User: The target is a polyketide cyclase/dehydrase from Actinomycetes, possibly one domain of it: MDKPDASGSIDVDAPADLVYRLVSDLPGMADLATEYSGGRWLNADGPRVGARFRGTNKRGVRFWSTVSTVTNAEPGKFAFEVRSLGLAVSRWQYDIEPNAEGCRVTESTWDRRPGWFRPVTVLATGVRDRVQENQRNIEATLARLKQAAEATKAADAAERP

The starting design is an 87-residue minibinder: HILNEKQVERKNQIVAKRVAERLGEKAGEELLKFMRDAFEQWKKDNGSSVIEKDTFLDMTKKILQFLFNSKGIDAEEFIEDVLKELQ

Predicted structure:
Amino acid sequence: MDKPDASGSIDVDAPADLVYRLVSDLPGMADLATEYSGGRWLNADGPRVGARFRGTNKRGVRFWSTVSTVTNAEPGKFAFEVRSLGLAVSRWQYDIEPNAEGCRVTESTWDRRPGWFRPVTVLATGVRDRVQENQRNIEATLARLKQAAEATKAADAAERP
Amino acid sequence: HILNEKQVERKNQIVAKRVAERLGEKAGEELLKFMRDAFEQWKKDNGSSVIEKDTFLDMTKKILQFLFNSKGIDAEEFIEDVLKELQ
């Protein structure tokens, strides 16, 4: 696997399996993502290899839809390949490594667009520098994921005797 | 059936005109620019100044689908009509 085009990491004070459940819950990730705004599973009821997910994406007044296919759904790794109108767009991957304080989460993306399609996606999304935009979006998503995971951990602890 | 650069440009202008009629002059102008950029990149990626007509039509279909979908507009019949005009 070549180096990702954009990548970021964050330390999360929550168990790795809790974080995995959050990132693999693609409908729920709409609350944490910047462009991705919602979606539904098409041929499954959850995140398993081969499951397809239809997503909606938004940036300002621009919208586009995607279909993602899960390629990895195992402890510490959740990944999917994104297409729009049958054309390859990107790969996204979460790596979750347990550590003494909780876990370290890395979010990575690879550009899969055919060259001729890139200007079309600028027209449709308004994003002229997809690498820079993805890097900012990754950092924002990871910060929100940390908040959500740590809040969930705190809520779980308060309910246990 | 092969299209040369001049034939591609003529078809691009037909598409842009139809989009301008549907979405306004600015939208047509922006689309024309992006279609030209897409073809320039296609030529670079393929090492060729000519394109199969079916390939061009498929690319044009996807460009229009992506444009209208990004605006939340269902334009399937419009797109098919434009593609017929390009035959």
């Amino acid at each position: 696997m070549d180096k990702p085009d954009a990548s970021g990491s964050i330390d999360v004070d929550a168990p790795a399996d809790l974080v995995y459940r959050l990132v693999s819950d693609l409908p729920g990730m709409a609350d944490l993502a910047t462009e991705y705004s919602g979606g539904r599973w098409l041929n499954a009821d959850g995140p398993r290899v081969g499951a397809r997910f239809r997503g909606t994406n938004k940036r300002g007044v621009r919208f586009w839809s995607t279909v993602s296919t899960v390629t990895n759904a195992e402890p510490g790794k959740f990944a999917f390949e994104v297409r729009s109108l049958g054309l390859a767009v990107s790969r996204w991957q979460y790596d979750i490594e347990p550590n003494a304080e909780g876990c370290r989460v890395t979010e990575s993306t690879w550009d899969r667009r055919p060259g001729w399609f890139r200007p079309v996606t600028v027209l449709a999304t308004g994003v002229r520098d997809r690498v820079q935009e993805n890097q900012r979006n990754i950092e924002a998503t990871l910060a929100r994921l940390k908040q959500a995971a740590e809040a969930t951990k705190a809520a779980d602890a308060a309910e246990r005797p | 059936h092969i299209l040369n650069e001049k034939q591609v440009e003529r078809k691009n202008q037909i598409v842009a005109k139809r989009v301008a009629e549907r979405l306004g002059e600015k939208a047509g102008e922006e689309l024309l620019k992006f279609m030209r950029d897409a073809f320039e990149q296609w030529k670079k990626d393929n090492g060729s100044s000519v394109i199969e007509k079916d390939t061009f039509l498929d690319m044009t279909k996807k460009i229009l689908q992506f444009l209208f979908n990004s605006k939340g507009i269902d334009a399937e019949e419009f797109i098919e009509d434009v593609l017929k005009e390009l035959q």

Where do they meet?

Reply: Binder helices 2 and 3 cover a largely hydrophobic target helix running from G115 to A124. Helix 3 also reaches neighboring strand and loop residues, including target F63, S84, L85 and L87. Every structure and change in binding described here is computed rather than measured.

User: Call the best design so far the template. Binder N69, on helix 3, only grazes target F63 and L85. What does N69->F do?

Reply: It is predicted to be deleterious. The ring lies against target W64 and S65, but binder I63 loses contact with target W116. The added bulk may disturb how helix 3 sits.

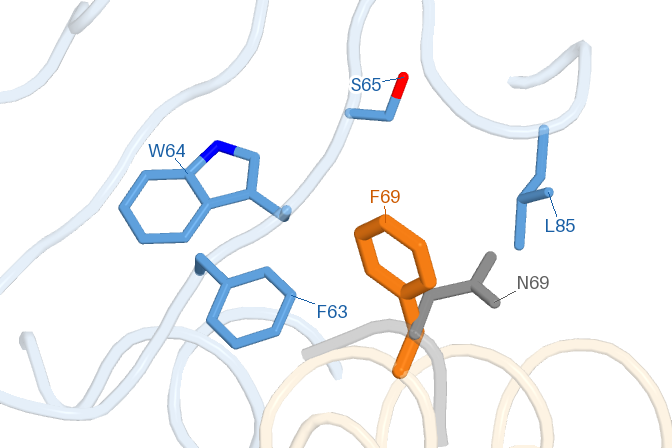
N69->F near target F63, W64, S65 and L85, with the old side chain gray, the new one orange and target residues blue. Dashes in these pictures mark polar contacts in a single prediction; a bond that most other predictions lack is treated as absent in the text.

User: Binder L31, on helix 2, brushes target L123. How about L31->I?

Reply: This candidate is a poorer predicted binder. I31 makes no lasting target contact, perhaps because branching nearer the backbone changes its reach.

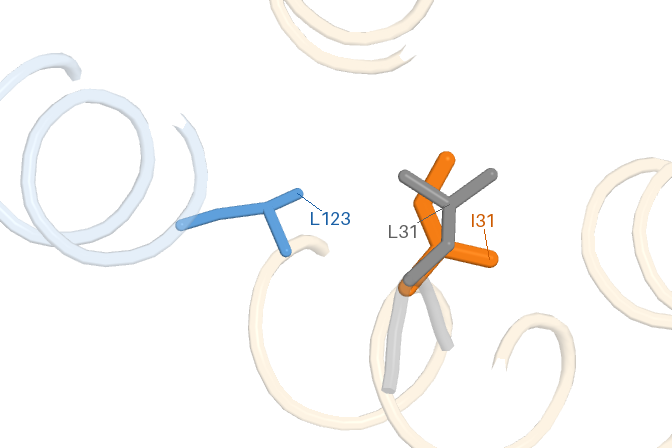
L31->I beside target L123.

User: Binder M59, on helix 3, rests against target W116. What happens with M59->Y?

Reply: The candidate is far less likely to bind, by the model. Tyrosine still meets W116, and binder S70 gains a hydrogen bond to the target A124 backbone, so the contacts don't explain the drop. Flexible methionine may fit the tryptophan better than a rigid ring.

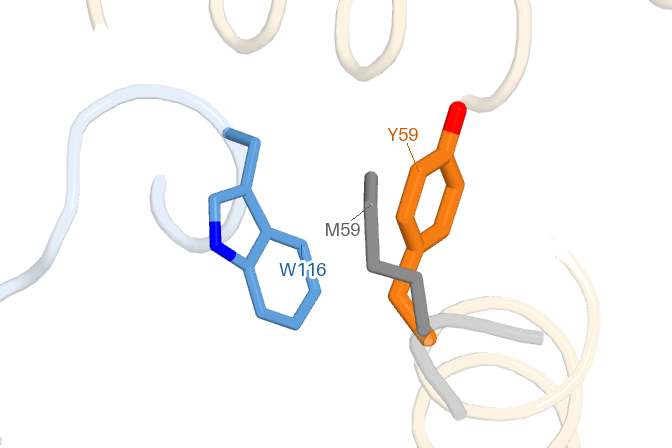
M59->Y beside target W116.

User: Binder D37, on helix 2, touches target P119. And D37->E?

Reply: That mutation is predicted to be beneficial and enters the template. P119 remains the partner; the extra methylene may cover the proline better, and glutamate generally suits helices better than aspartate.

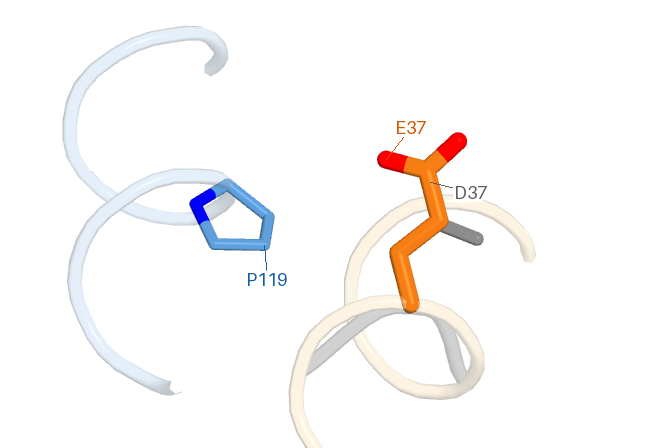
D37->E beside target P119.

User: Binder D45, on helix 2, hydrogen-bonds to the backbone of target G115. What about D45->R?

Reply: It is inferior by the score. Arginine finds no stable target partner, although binder A38 gains contact with target W116 and binder S70 bonds to the target A124 backbone. A carboxylate probably suits the exposed amides at the start of the target helix, where a positive side chain would not.

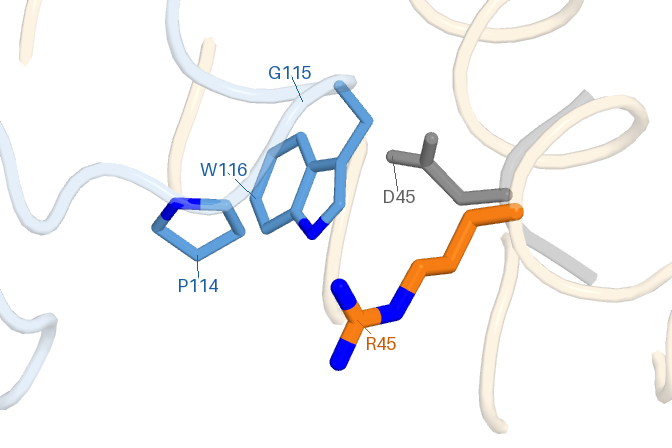
D45->R near target P114, G115 and W116.

User: On helix 2, binder F34 covers target P119, V122 and L123. On helix 3, S70 touches target A124 and shares a backbone hydrogen bond with target F63. How does F34->V + S70->K fare?

Reply: Together they give a poorer predicted binder. V34 meets target P119, V120 and L123, while K70 touches target R62 and A124, with a backbone hydrogen bond now to R62. Binder L67 loses target L123. Either mutation could be responsible.

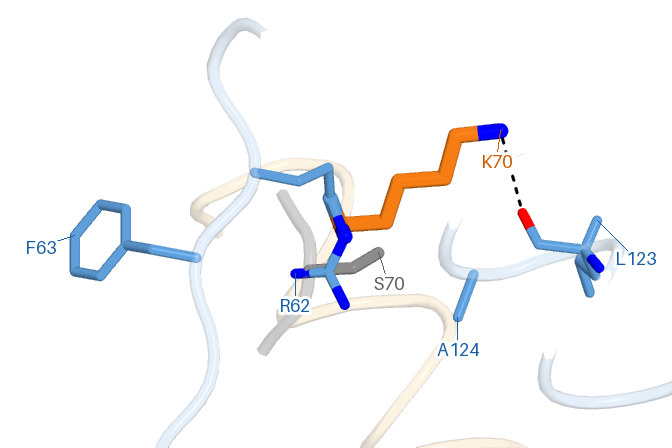
S70->K near target R62, F63, L123 and A124.

User: Binder F66, on helix 3, nestles among target S84, L85, F117, V120 and A124. What does F66->Y give?

Reply: The model makes it less likely to bind. Tyrosine keeps those neighbors and hydrogen-bonds to S84, which may not repay the cost of burying a hydroxyl in a mostly nonpolar pocket.

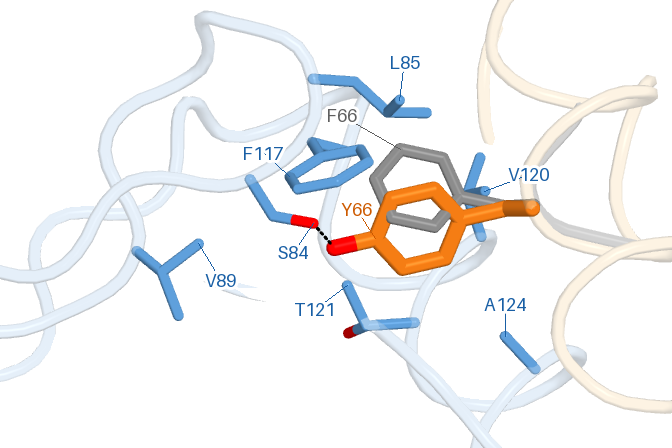
F66->Y among target S84, L85, F117, V120 and A124.

User: Back to binder N69, with its faint contacts to target F63 and L85. What about N69->E?

Reply: This candidate is superior by the score and becomes the template. E69 lies against target W64 and S65 and hydrogen-bonds to both the backbone and side chain of S65. Phenylalanine reaches the same residues, so the polar bonds to this strand probably make the difference.

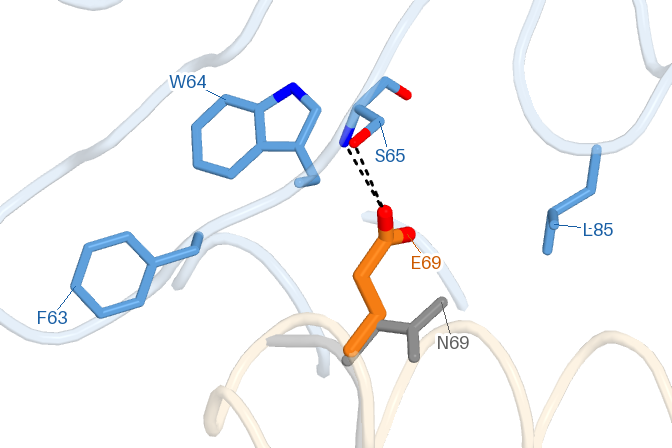
N69->E near target F63, W64, S65 and L85.

User: Binder F66 now contacts target W64, L85, F117, V120, T121 and A124. How does F66->W compare?

Reply: It is predicted to be deleterious. Tryptophan retains those partners and adds target S84, but binder E69 no longer rests against target S65. The larger ring may nudge helix 3 out of position.

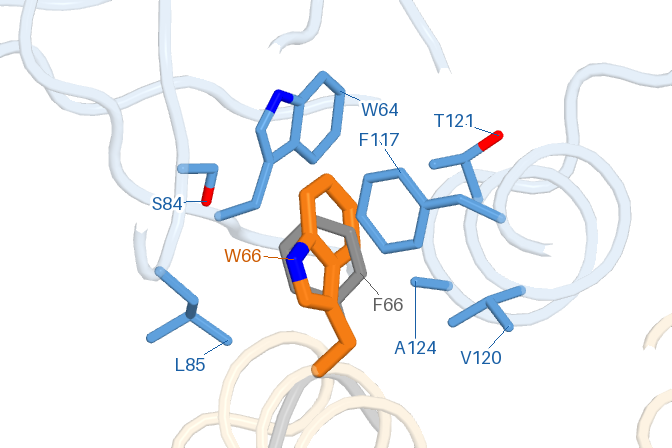
F66->W among target W64, S84, L85, F117, V120, T121 and A124.

User: Binder D45 still bonds to the target G115 backbone. What follows from D45->Y?

Reply: A far poorer predicted binder. Tyrosine holds no consistent target contact, though binder Q41 picks up target P119. As with arginine, removing the carboxylate from the tip of the target helix is a plausible cause.

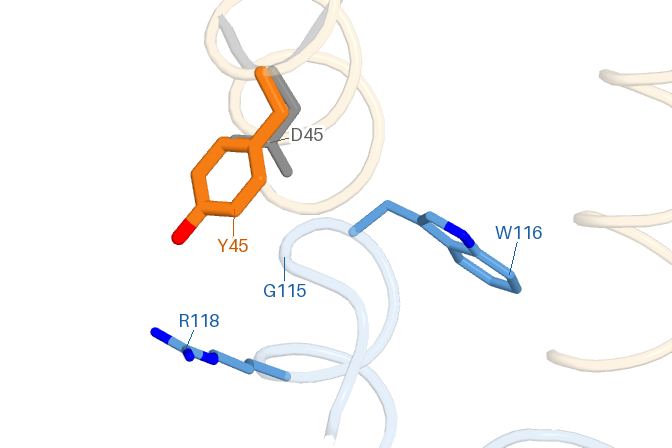
D45->Y near target G115, W116 and R118.

User: Binder A38, on helix 2, only skims target W116, P119 and V120 in this template. And A38->M?

Reply: That is predicted to be strongly deleterious. Methionine presses against P119 and V120, while binder E37 loses P119. There is probably too little room for a long side chain between the helices.

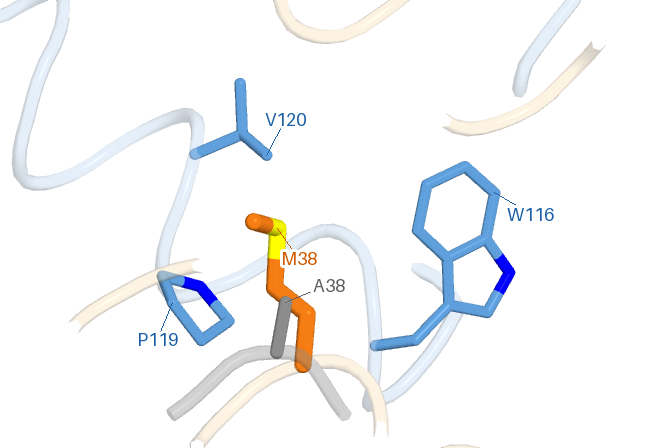
A38->M near target W116, P119 and V120.

User: Binder E37 touches target P119, and Q65, on helix 3, leans on target L85. What about E37->D + Q65->H?

Reply: By the score, the pair is inferior. D37 keeps P119, but H65 hardly reaches L85. Binder F66 loses target T121 and A124, and E69 loses its packing against target S65. Undoing the earlier gain at position 37 probably contributes; the histidine's share is not isolated.

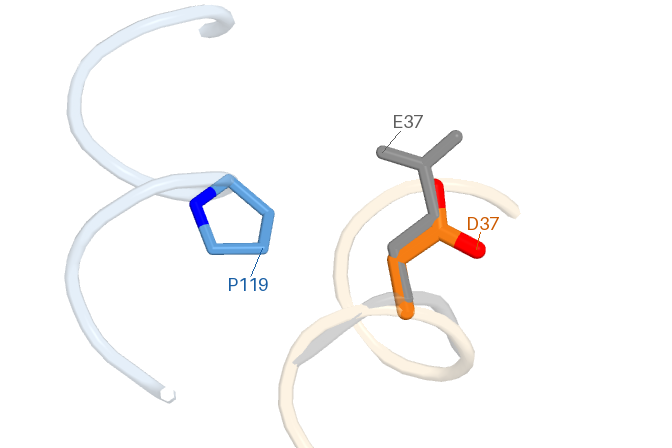
E37->D beside target P119.

User: Binder F66 sits between target W64, L85 and the helix face from F117 to A124. What does F66->R do?

Reply: The candidate is less likely to bind, by the model. Arginine keeps target W64, V120 and A124 and hydrogen-bonds to S84, but gives up L85, F117 and T121. A charged group seems a poor substitute for the ring here.

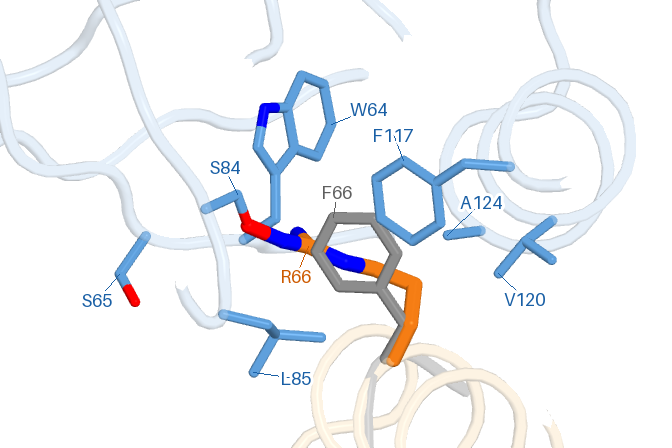
F66->R among target W64, S84, L85, F117, V120 and A124.

User: With binder F66 in that same pocket, how does F66->Y fare now that E69 is present?

Reply: Again it is predicted to be deleterious. Tyrosine trades target W64 for S84, this time without a hydrogen bond, and keeps the other partners. The pocket appears to disfavor the hydroxyl in both backgrounds.

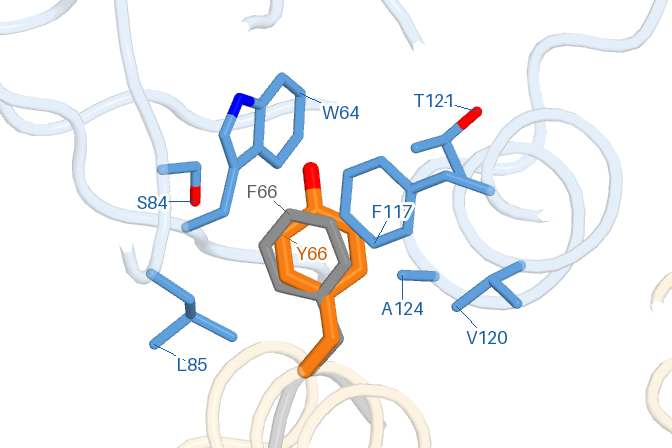
F66->Y among target W64, S84, L85, F117, V120, T121 and A124.

User: Binder F34 covers target P119, V122 and L123, while K43, also on helix 2, has no regular target partner. What about F34->T + K43->A?

Reply: This is a better predicted binder, and both mutations join the template. T34 meets target P119, V120 and L123, A43 stays off the interface, and binder D45 loses its bond to target G115. Valine at 34 reaches the same residues in an inferior pair, so contacts alone don't explain the gain, and neither mutation can take sole credit.

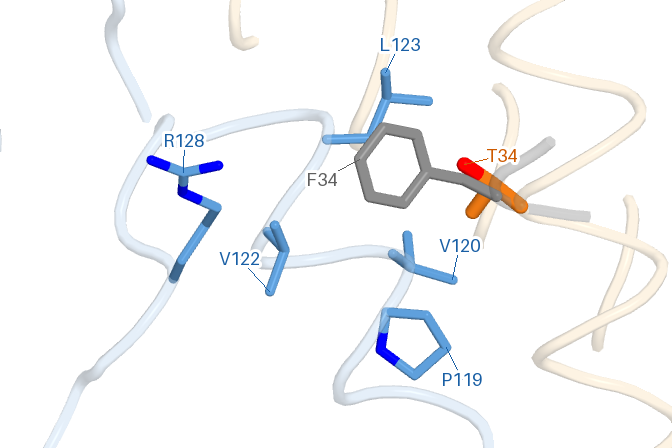
F34->T near target P119, V120, V122 and L123.

User: Binder I63, on helix 3, lies against target W116 and V120. And I63->V?

Reply: It is predicted to be about neutral, so the template keeps isoleucine. Valine holds V120 but loses W116, while binder K62 gains target L85, which may compensate.

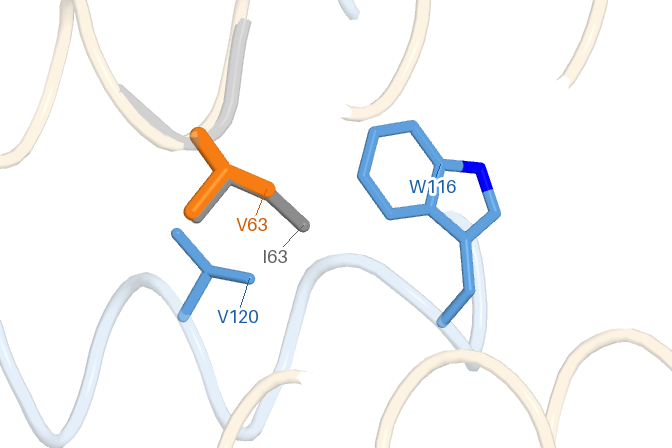
I63->V beside target W116 and V120.

User: Which design is best overall?

Reply: The one carrying F34->T + D37->E + K43->A + N69->E. It is a far better predicted binder than the start, and its interface is modelled with confidence.

Its sequence is: HILNEKQVERKNQIVAKRVAERLGEKAGEELLKTMREAFEQWAKDNGSSVIEKDTFLDMTKKILQFLFESKGIDAEEFIEDVLKELQ

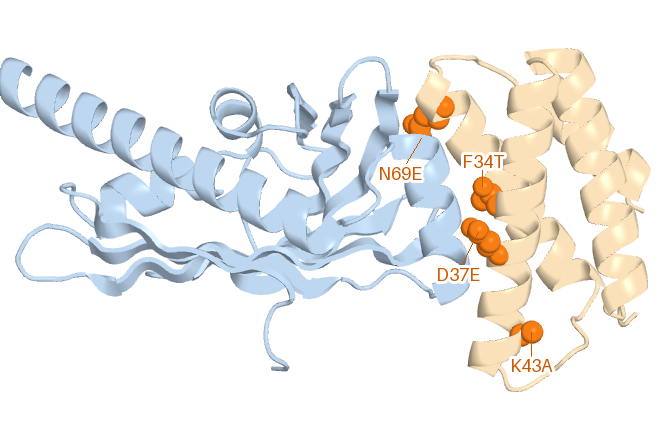
The final complex, with the target pale blue, the binder pale orange and side chains that differ from the start as orange spheres.

User: What does this target want from a binder?

Reply: The predictions favor closely fitted nonpolar packing on the target helix and hydrogen bonds to the adjacent strand. On binder helix 3, that means phenylalanine at 66 in the pocket around target F117 and V120, glutamate at 69 bonding to target S65, and methionine at 59 against target W116. Position 63 accepts isoleucine or valine, and S70 pairs with the target F63 backbone.

On helix 2, they favor glutamate at 37 over target P119, a small residue at 38, leucine at 31, and threonine at 34 together with alanine at 43. Aspartate at 45 is preferred to arginine or tyrosine, although the best design lacks its hydrogen bond. The main things to avoid are added bulk at 38 or 59, phenylalanine at 69, and larger, more polar or charged replacements at 66.